# Reshaping a minibinder for a bacterial ACT domain protein

The target is a bacterial ACT domain-containing protein, and the sequence used here may be just one domain of it. Its binding site lies mainly on beta strands and neighboring loops, where aromatic side chains sit among polar and charged ones.

Target sequence: MAYQIVVFAENRPGRLEKITGVLAEAGINIRAITVASSDGFGVVKLLVDRPGEAVMRLKEAGLSASLQEVLAVPMEDRPGGLHEVLQVFAEKGINLQDAYGFVEEPGRRAILVVEVEDIEGAKKSLKEADLPPIADDELYSL

Starting minibinder, 93 residues: NEYYDRNSYFNDAEDVFDVHRLFVDDVLEKAPPGLRERLRREFDRVMRRLRRKADRMTPRELHRRFIRDFREVLRENGAGQFERKLDFLERVQ

Co-folded model of the target and the binder:
Amino acid sequence: MAYQIVVFAENRPGRLEKITGVLAEAGINIRAITVASSDGFGVVKLLVDRPGEAVMRLKEAGLSASLQEVLAVPMEDRPGGLHEVLQVFAEKGINLQDAYGFVEEPGRRAILVVEVEDIEGAKKSLKEADLPPIADDELYSL
Amino acid sequence: NEYYDRNSYFNDAEDVFDVHRLFVDDVLEKAPPGLRERLRREFDRVMRRLRRKADRMTPRELHRRFIRDFREVLRENGAGQFERKLDFLERVQ
Repeated sequence: MAYQIVVFAENRPGRLEKITGVLAEAGINIRAITVASSDGFGVVKLLVDRPGEAVMRLKEAGLSASLQEVLAVPMEDRPGGLHEVLQVFAEKGINLQDAYGFVEEPGRRAILVVEVEDIEGAKKSLKEADLPPIADDELYSL
Repeated sequence: NEYYDRNSYFNDAEDVFDVHRLFVDDVLEKAPPGLRERLRREFDRVMRRLRRKADRMTPRELHRRFIRDFREVLRENGAGQFERKLDFLERVQ
């Protein structure tokens, strides 16, 4: 299974620095980060190598933090690679709640991280389409 | 390893309370001085009531109840300018 951590925070200077500082002090590697904010609030989503420990350390520092299961879908890092993955999502009727991507190996492999309503249904559909999602142990061994 | 529903931004009830406390604190900081103490009292009433019921709800249900009850507080007290902020919080469940 793949997990992201979700941190609710005030949208003010230094808040991201505090969050990332806690993880740095814990020796936790951040693979990806996204931020959505409105009207003084923000949601920070982080893909990290040790998500359970990350949540514990952030909570000890007085920050909100929780785990959310996500799908990590491999795609080719070339023109059309993301489009090919999204064609499968459309064919299988998988609705994305949110998504972000990062390049793992330039010119070869990238990872699409997605939030979906029905995790187990989406996993089954992606496996049927020969796009099995990557679990955390594979994601962080790359 | 550990099994529980991780399809939510909230793993337990305390996550929900923490987030809604952040909302309350931000609203009170920005509220006109004439509304601040009334809003504080009404938000605190909601927080206490929902804490008494929290062990009977999932974190997701508790979040929905907070959203509903806080929206009512905002509307009843002429604080509708803060509903957009609550709408943001509702969407990130």

All structures and changes in binding described here come from computation, not from experiment. Each variant makes one swap in the binder and is compared with the reference, meaning the best design so far.

## F88T

Binder Phe88, in helix 4, rests against target Ser37, Ser38, Phe41 and Val43. What happens with threonine here?

Result: The swap is predicted to destabilize the complex, and no reliable binding arrangement emerges. Threonine is probably too small to cover the surface that the ring covers.

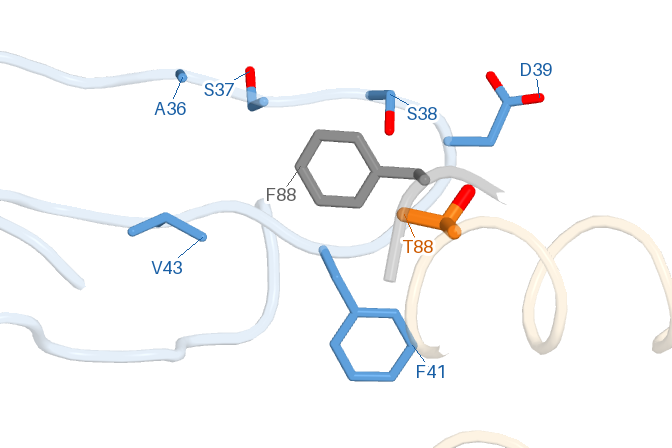
F88T near target Ser37, Ser38, Phe41 and Val43, with the old side chain gray, the new one orange and target residues blue. In every panel, a dashed line is a polar contact in that particular model; the discussion ignores those that don't recur across predictions.

## N11V

Asn11, in a binder loop, touches target Ser66 and Leu67 and hydrogen-bonds to the Leu67 backbone. How does valine compare?

Result: Valine is predicted to destabilize the complex, leaving the binder's placement uncertain. Its side chain cannot form hydrogen bonds, which may account for the loss.

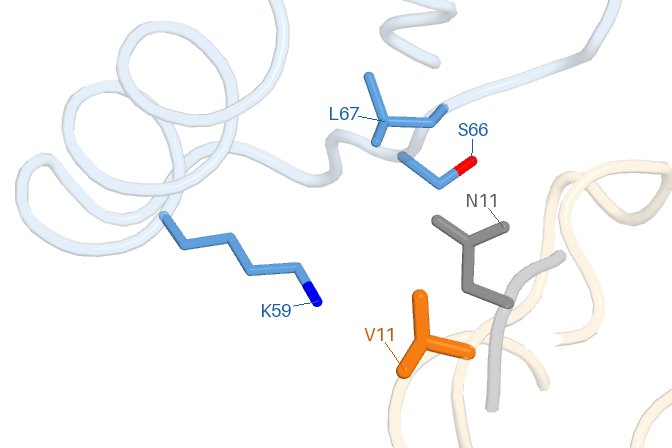
N11V beside target Lys59, Ser66 and Leu67.

## D15E

Binder Asp15, in helix 1, forms a salt bridge with target Lys59. What does a longer acidic side chain do?

Result: The prediction is a less stable complex, with no dependable model of its contacts. Since the charge is unchanged, side-chain length or geometry seems to matter.

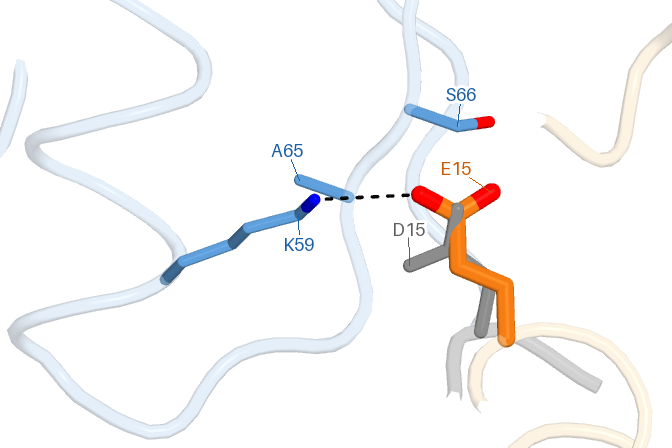
D15E with target Lys59, Ala65 and Ser66.

## R6V

Binder loop residue Arg6 lies against target Tyr3 and shares a backbone hydrogen bond with target Glu69. How does valine fare?

Result: This swap is predicted to destabilize the complex, and the docking is unresolved. A short, branched side chain may lack the reach or charge that suits this spot.

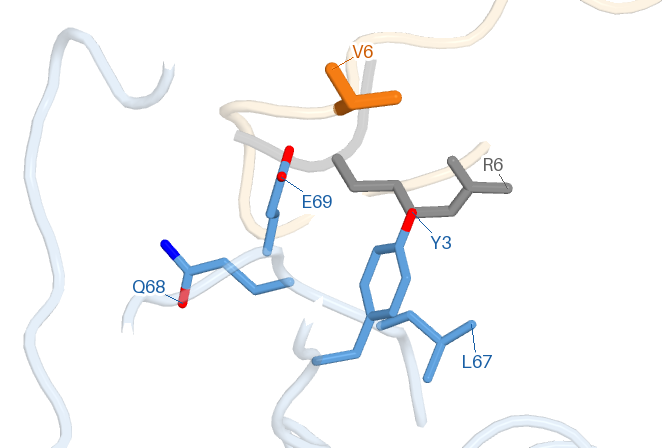
R6V near target Tyr3, Gln68 and Glu69.

## F88D

The ring of binder Phe88 meets target Ser37, Ser38, Phe41 and Val43. What if aspartate takes its place?

Result: Aspartate is predicted to destabilize the complex, and its contacts cannot be assigned. Like threonine, it probably gives up packing, and its charge may also be unwelcome near target Asp39.

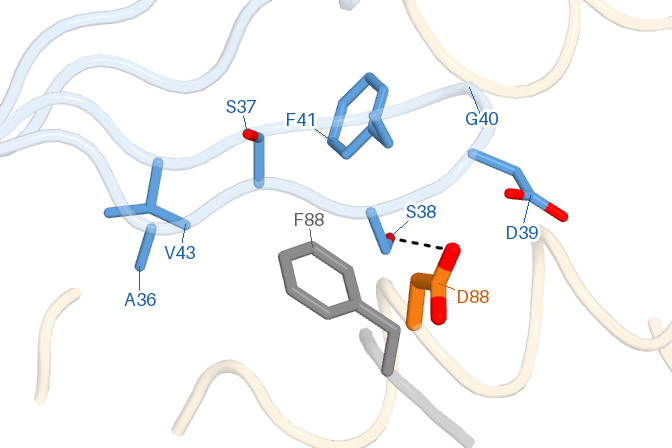
F88D among target Ser38, Asp39, Phe41 and Val43.

## R84L

Binder Arg84, in helix 4, makes a salt bridge with target Asp39. What follows from putting leucine there?

Result: Leucine is predicted to stabilize the complex, and this variant becomes the reference. Leu84 itself has no consistent target contact. Binder Asn7 gains contacts with target Val116 and Ile119, and binder Tyr9 with target Val43, while others lapse, including the bridge from binder Asp15 to target Lys59. These shifts do not clearly explain the gain.

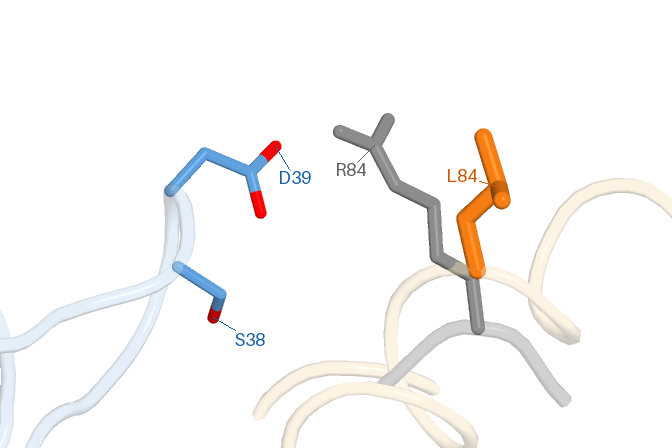
R84L beside target Ser38 and Asp39.

## K85Q

In the reference, binder Lys85 of helix 4 pairs with target Asp39 and leans on target Phe41. How does glutamine perform?

Result: The swap is predicted to destabilize the complex greatly, and the binder finds no convincing position. Neutral glutamine cannot keep the salt bridge, a likely cause.

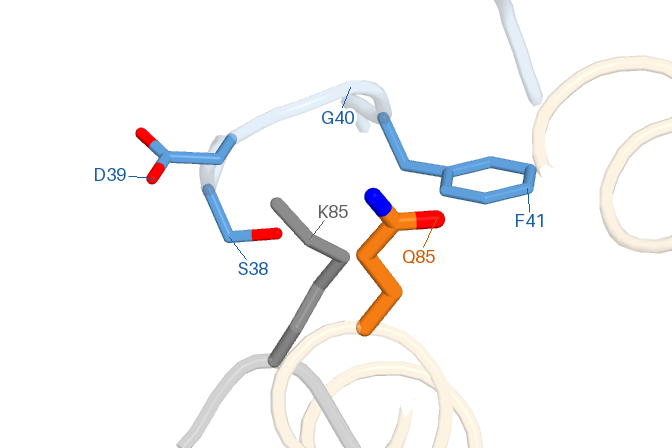
K85Q with target Asp39, Gly40 and Phe41.

## N11L

Binder Asn11 still contacts target Ser66 and hydrogen-bonds to the backbone of target Leu67. What is the effect of leucine?

Result: A large destabilization is predicted, without a trustworthy bound structure. Both nonpolar replacements lose ground, suggesting that asparagine's hydrogen bond matters here.

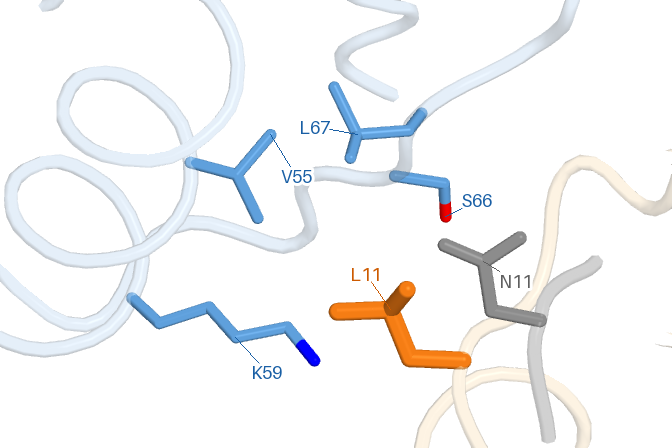
N11L near target Val55, Lys59, Ser66 and Leu67.

## R6P

Binder Arg6 now meets the target through its backbone hydrogen bond with Glu69. What does proline do to this loop?

Result: Proline is predicted to destabilize the complex severely, and the binding mode is unclear. It lacks a backbone NH and restricts the chain's shape, either of which could disrupt the pairing.

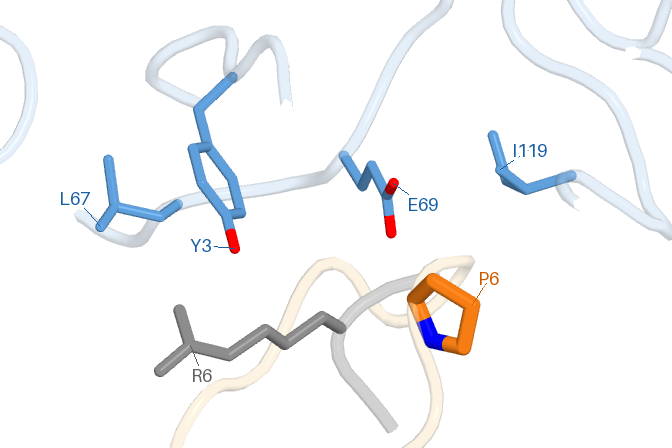
R6P alongside target Tyr3, Glu69 and Ile119.

## V19A with Leu84

Binder Val19, in helix 1, sits against target Phe8. What comes of trimming it to alanine?

Result: The smaller residue is predicted to destabilize the complex. Ala19 still touches Phe8, and some starting contacts return, including the bridge from binder Asp15 to target Lys59. Thinner packing around Phe8 may outweigh them in this reference.

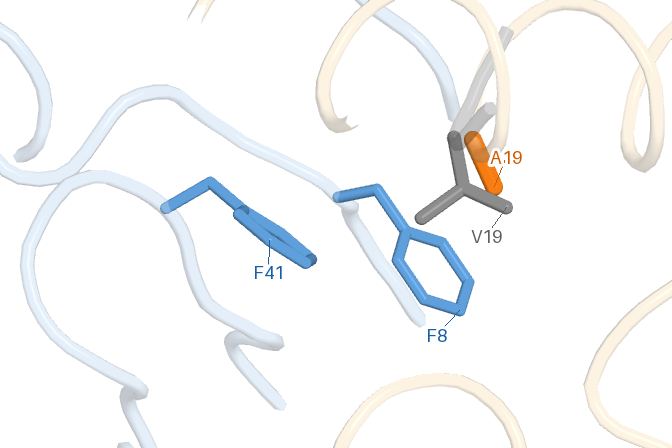
V19A facing target Phe8 and Phe41.

## D15R

In this reference, binder Asp15 only grazes target Phe8, Ala65 and Ser66. What happens when arginine reverses its charge?

Result: The complex is predicted to be far less stable, and no clear arrangement is found. Arginine may be too long for the space and could be repelled by nearby target Lys59.

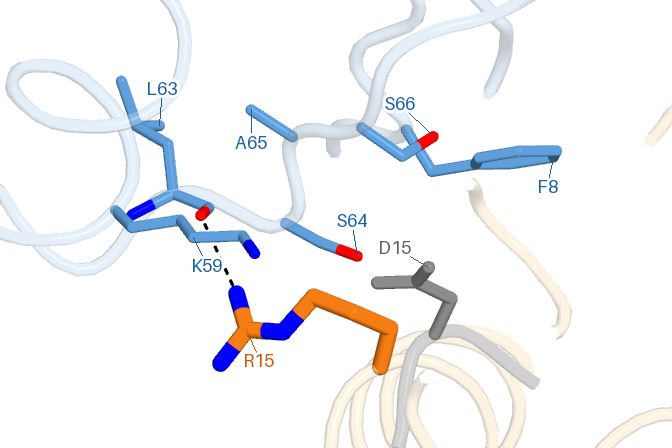
D15R among target Phe8, Lys59, Ala65 and Ser66.

## V92F

Val92, in the binder's C-terminal loop, contacts target Phe8 and Val43. How does phenylalanine compare?

Result: The swap is predicted to stabilize the complex and joins R84L in the reference. Phe92 keeps both partners, and its ring probably covers this hydrophobic patch more fully. Among other shifts, binder Asp15 regains its bridge to target Lys59, while binder Leu22 loses touch with target Phe41.

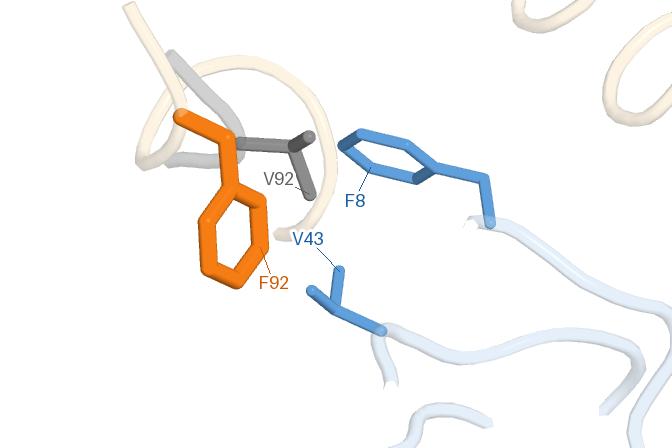
V92F against target Phe8 and Val43.

## D15W

Binder Asp15 is again paired with target Lys59. What does tryptophan bring?

Result: Tryptophan is predicted to destabilize the complex sharply, leaving its contacts undetermined. Together with glutamate and arginine, it suggests that this position suits a side chain that is both short and acidic.

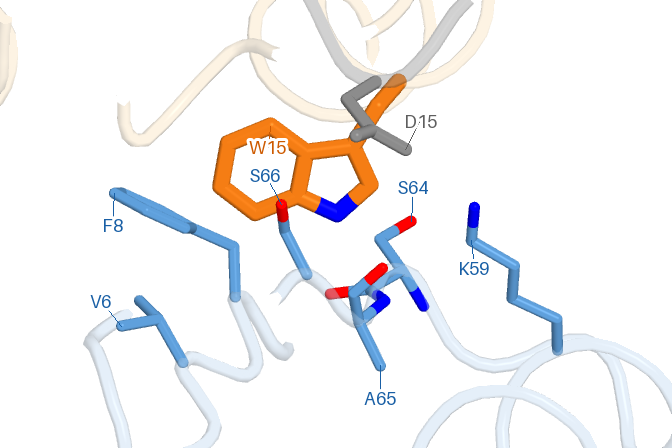
D15W near target Phe8, Lys59, Ser64 and Ser66.

## L89R

Binder Leu89, in helix 4, touches both target Phe8 and Phe41. What if it becomes arginine?

Result: A much less stable complex is predicted. Arg89 retains Phe41 but loses Phe8, and binder Phe23 also parts from Phe41. A flexible, charged side chain probably fits poorly in this nonpolar cluster.

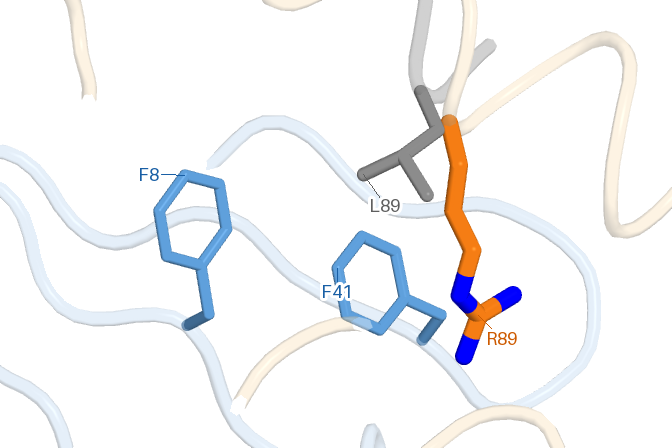
L89R with target Phe8 and Phe41.

## L22R

Binder Leu22, in helix 1, lies against target Phe8 and Ala9. How does arginine fare here?

Result: It is predicted to destabilize the complex. Arg22 forms a salt bridge with target Glu10 and touches target Phe41, but also approaches the positive target Arg15. Repulsion and lost packing on Phe8 plausibly cost more than the bridge returns.

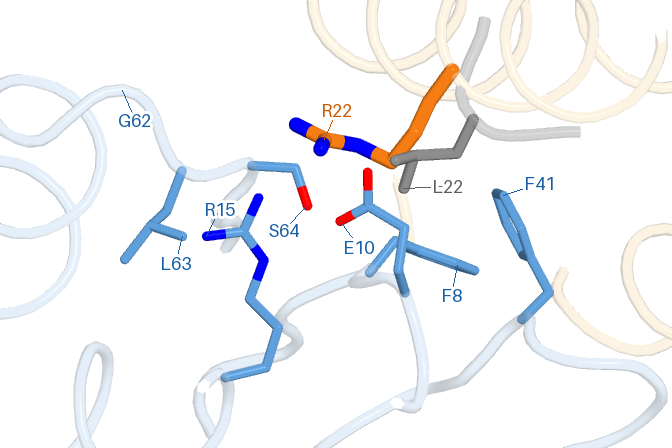
L22R among target Phe8, Glu10, Arg15 and Phe41.

## Y9D

Binder loop residue Tyr9 nestles against target Val6, Phe8, Lys45 and Gln68. It hydrogen-bonds to target Lys45 and Glu115 and, through its backbone, to target Ser66. What changes with aspartate?

Result: The swap is predicted to destabilize the complex strongly. Asp9 keeps the backbone bond and forms a salt bridge with Lys45, but sits near the negative Glu115. That repulsion and the missing ring are the likely causes.

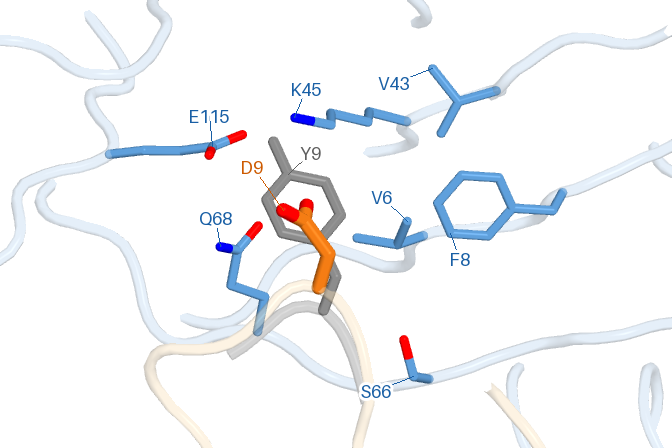
Y9D surrounded by target Val6, Phe8, Lys45, Gln68 and Glu115.

## L89F

Binder Leu89 contacts the rings of target Phe8 and Phe41. What happens when it becomes aromatic too?

Result: Phenylalanine is predicted to destabilize the complex by a wide margin. It touches both rings, yet binder Arg6 loses contacts with target Met1 and Glu69, and binder Asn7 loses a hydrogen bond to target Gln68. The extra bulk may shift how the binder sits.

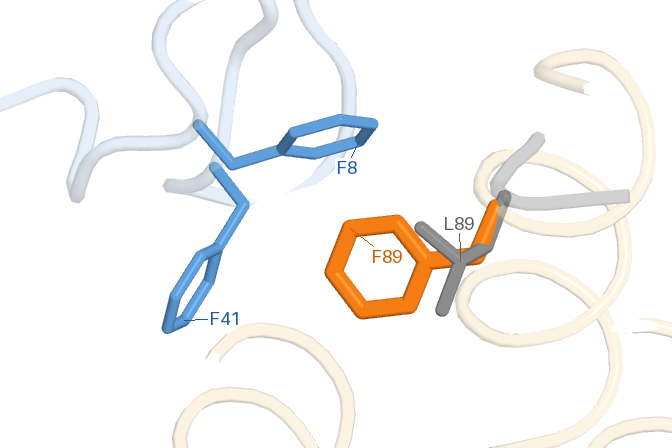
L89F beside target Phe8 and Phe41.

## V19A with Leu84 and Phe92

Binder Val19 still rests on target Phe8, which binder Phe92 also touches. What does alanine do in this setting?

Result: Here alanine is predicted to stabilize the complex, and the swap is carried forward. Ala19 stays on Phe8, binder Asp12 gains a salt bridge with target Lys59, and binder Leu22 regains target Phe41, although binder Phe88 loses target Val43. Only V92F separates the two V19A variants, so the larger ring may make a smaller neighbor on Phe8 preferable.

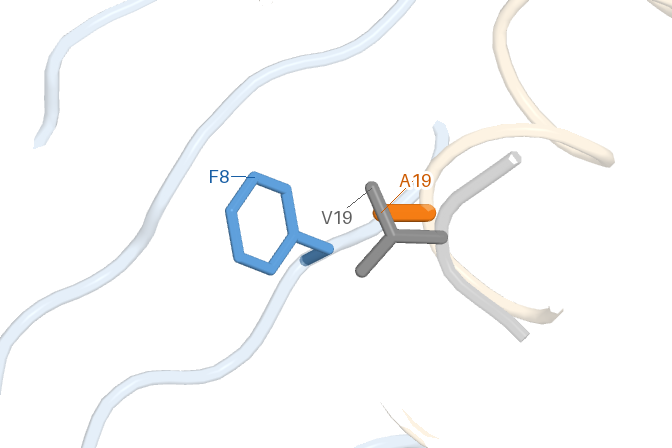
V19A next to target Phe8.

## F88Q

Binder Phe88 now spans target Ala36, Ser37, Ser38, Phe41 and Gly42. How does glutamine compare?

Result: The swap is predicted to destabilize the complex heavily. Gln88 contacts only Ser38, to which it hydrogen-bonds, and binder Leu89 loses target Phe8. As with threonine and aspartate, a polar side chain seems unable to replace the ring's broad coverage.

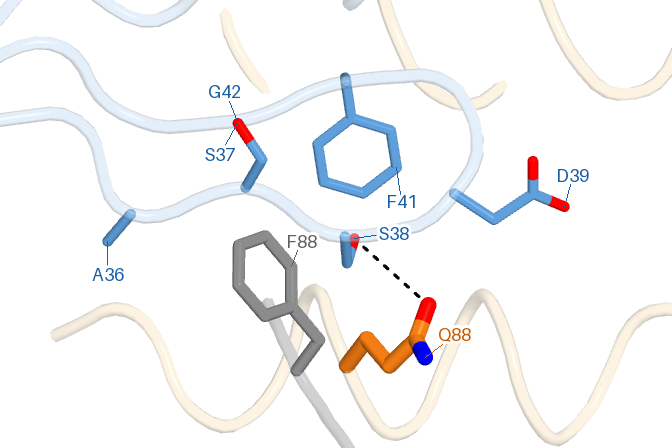
F88Q near target Ala36, Ser37, Ser38, Phe41 and Gly42.

## The final design

The best design carries R84L, V92F and V19A, and is predicted to form a far more stable complex than the starting binder.

Final sequence: NEYYDRNSYFNDAEDVFDAHRLFVDDVLEKAPPGLRERLRREFDRVMRRLRRKADRMTPRELHRRFIRDFREVLRENGAGQFELKLDFLERFQ

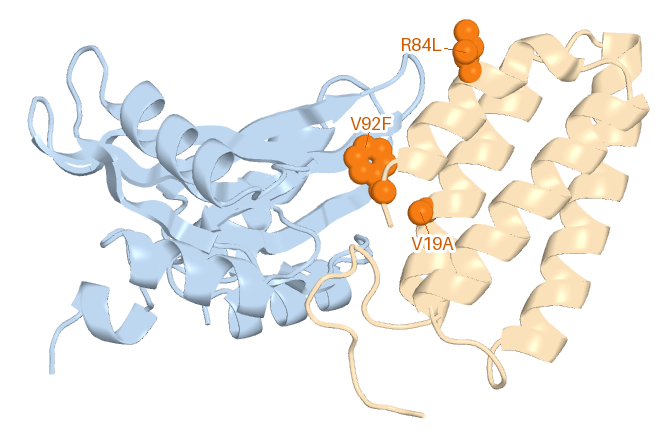
The whole final complex, with the target pale blue, the binder pale orange and the changed side chains Ala19, Leu84 and Phe92 as orange spheres.

## What this target wants from a binder

The predictions favor a closely fitted nonpolar surface over target Phe8, Phe41 and Val43. On the binder, this means aromatic rings at 88 and 92 and leucines at 22 and 89. Size matters alongside chemistry: phenylalanine is disfavored at 89, and alanine beats valine at 19 only once Phe92 is present.

They also favor a binder loop that hydrogen-bonds along the target strand from Ser66 to Glu69, using the backbone of binder Arg6, the backbone of Tyr9 and the amide of Asn11, with the Tyr9 ring adding packing. Binder Asp15 suits target Lys59, and binder Lys85 suits target Asp39, whereas binder position 84 does better with leucine than with a salt-bridging arginine.

The modelled results argue against polar replacements at binder position 88, arginine at 22 or 89, aspartate at 9, valine or proline at 6, nonpolar residues at 11, longer side chains at 15, and removing the charge at 85.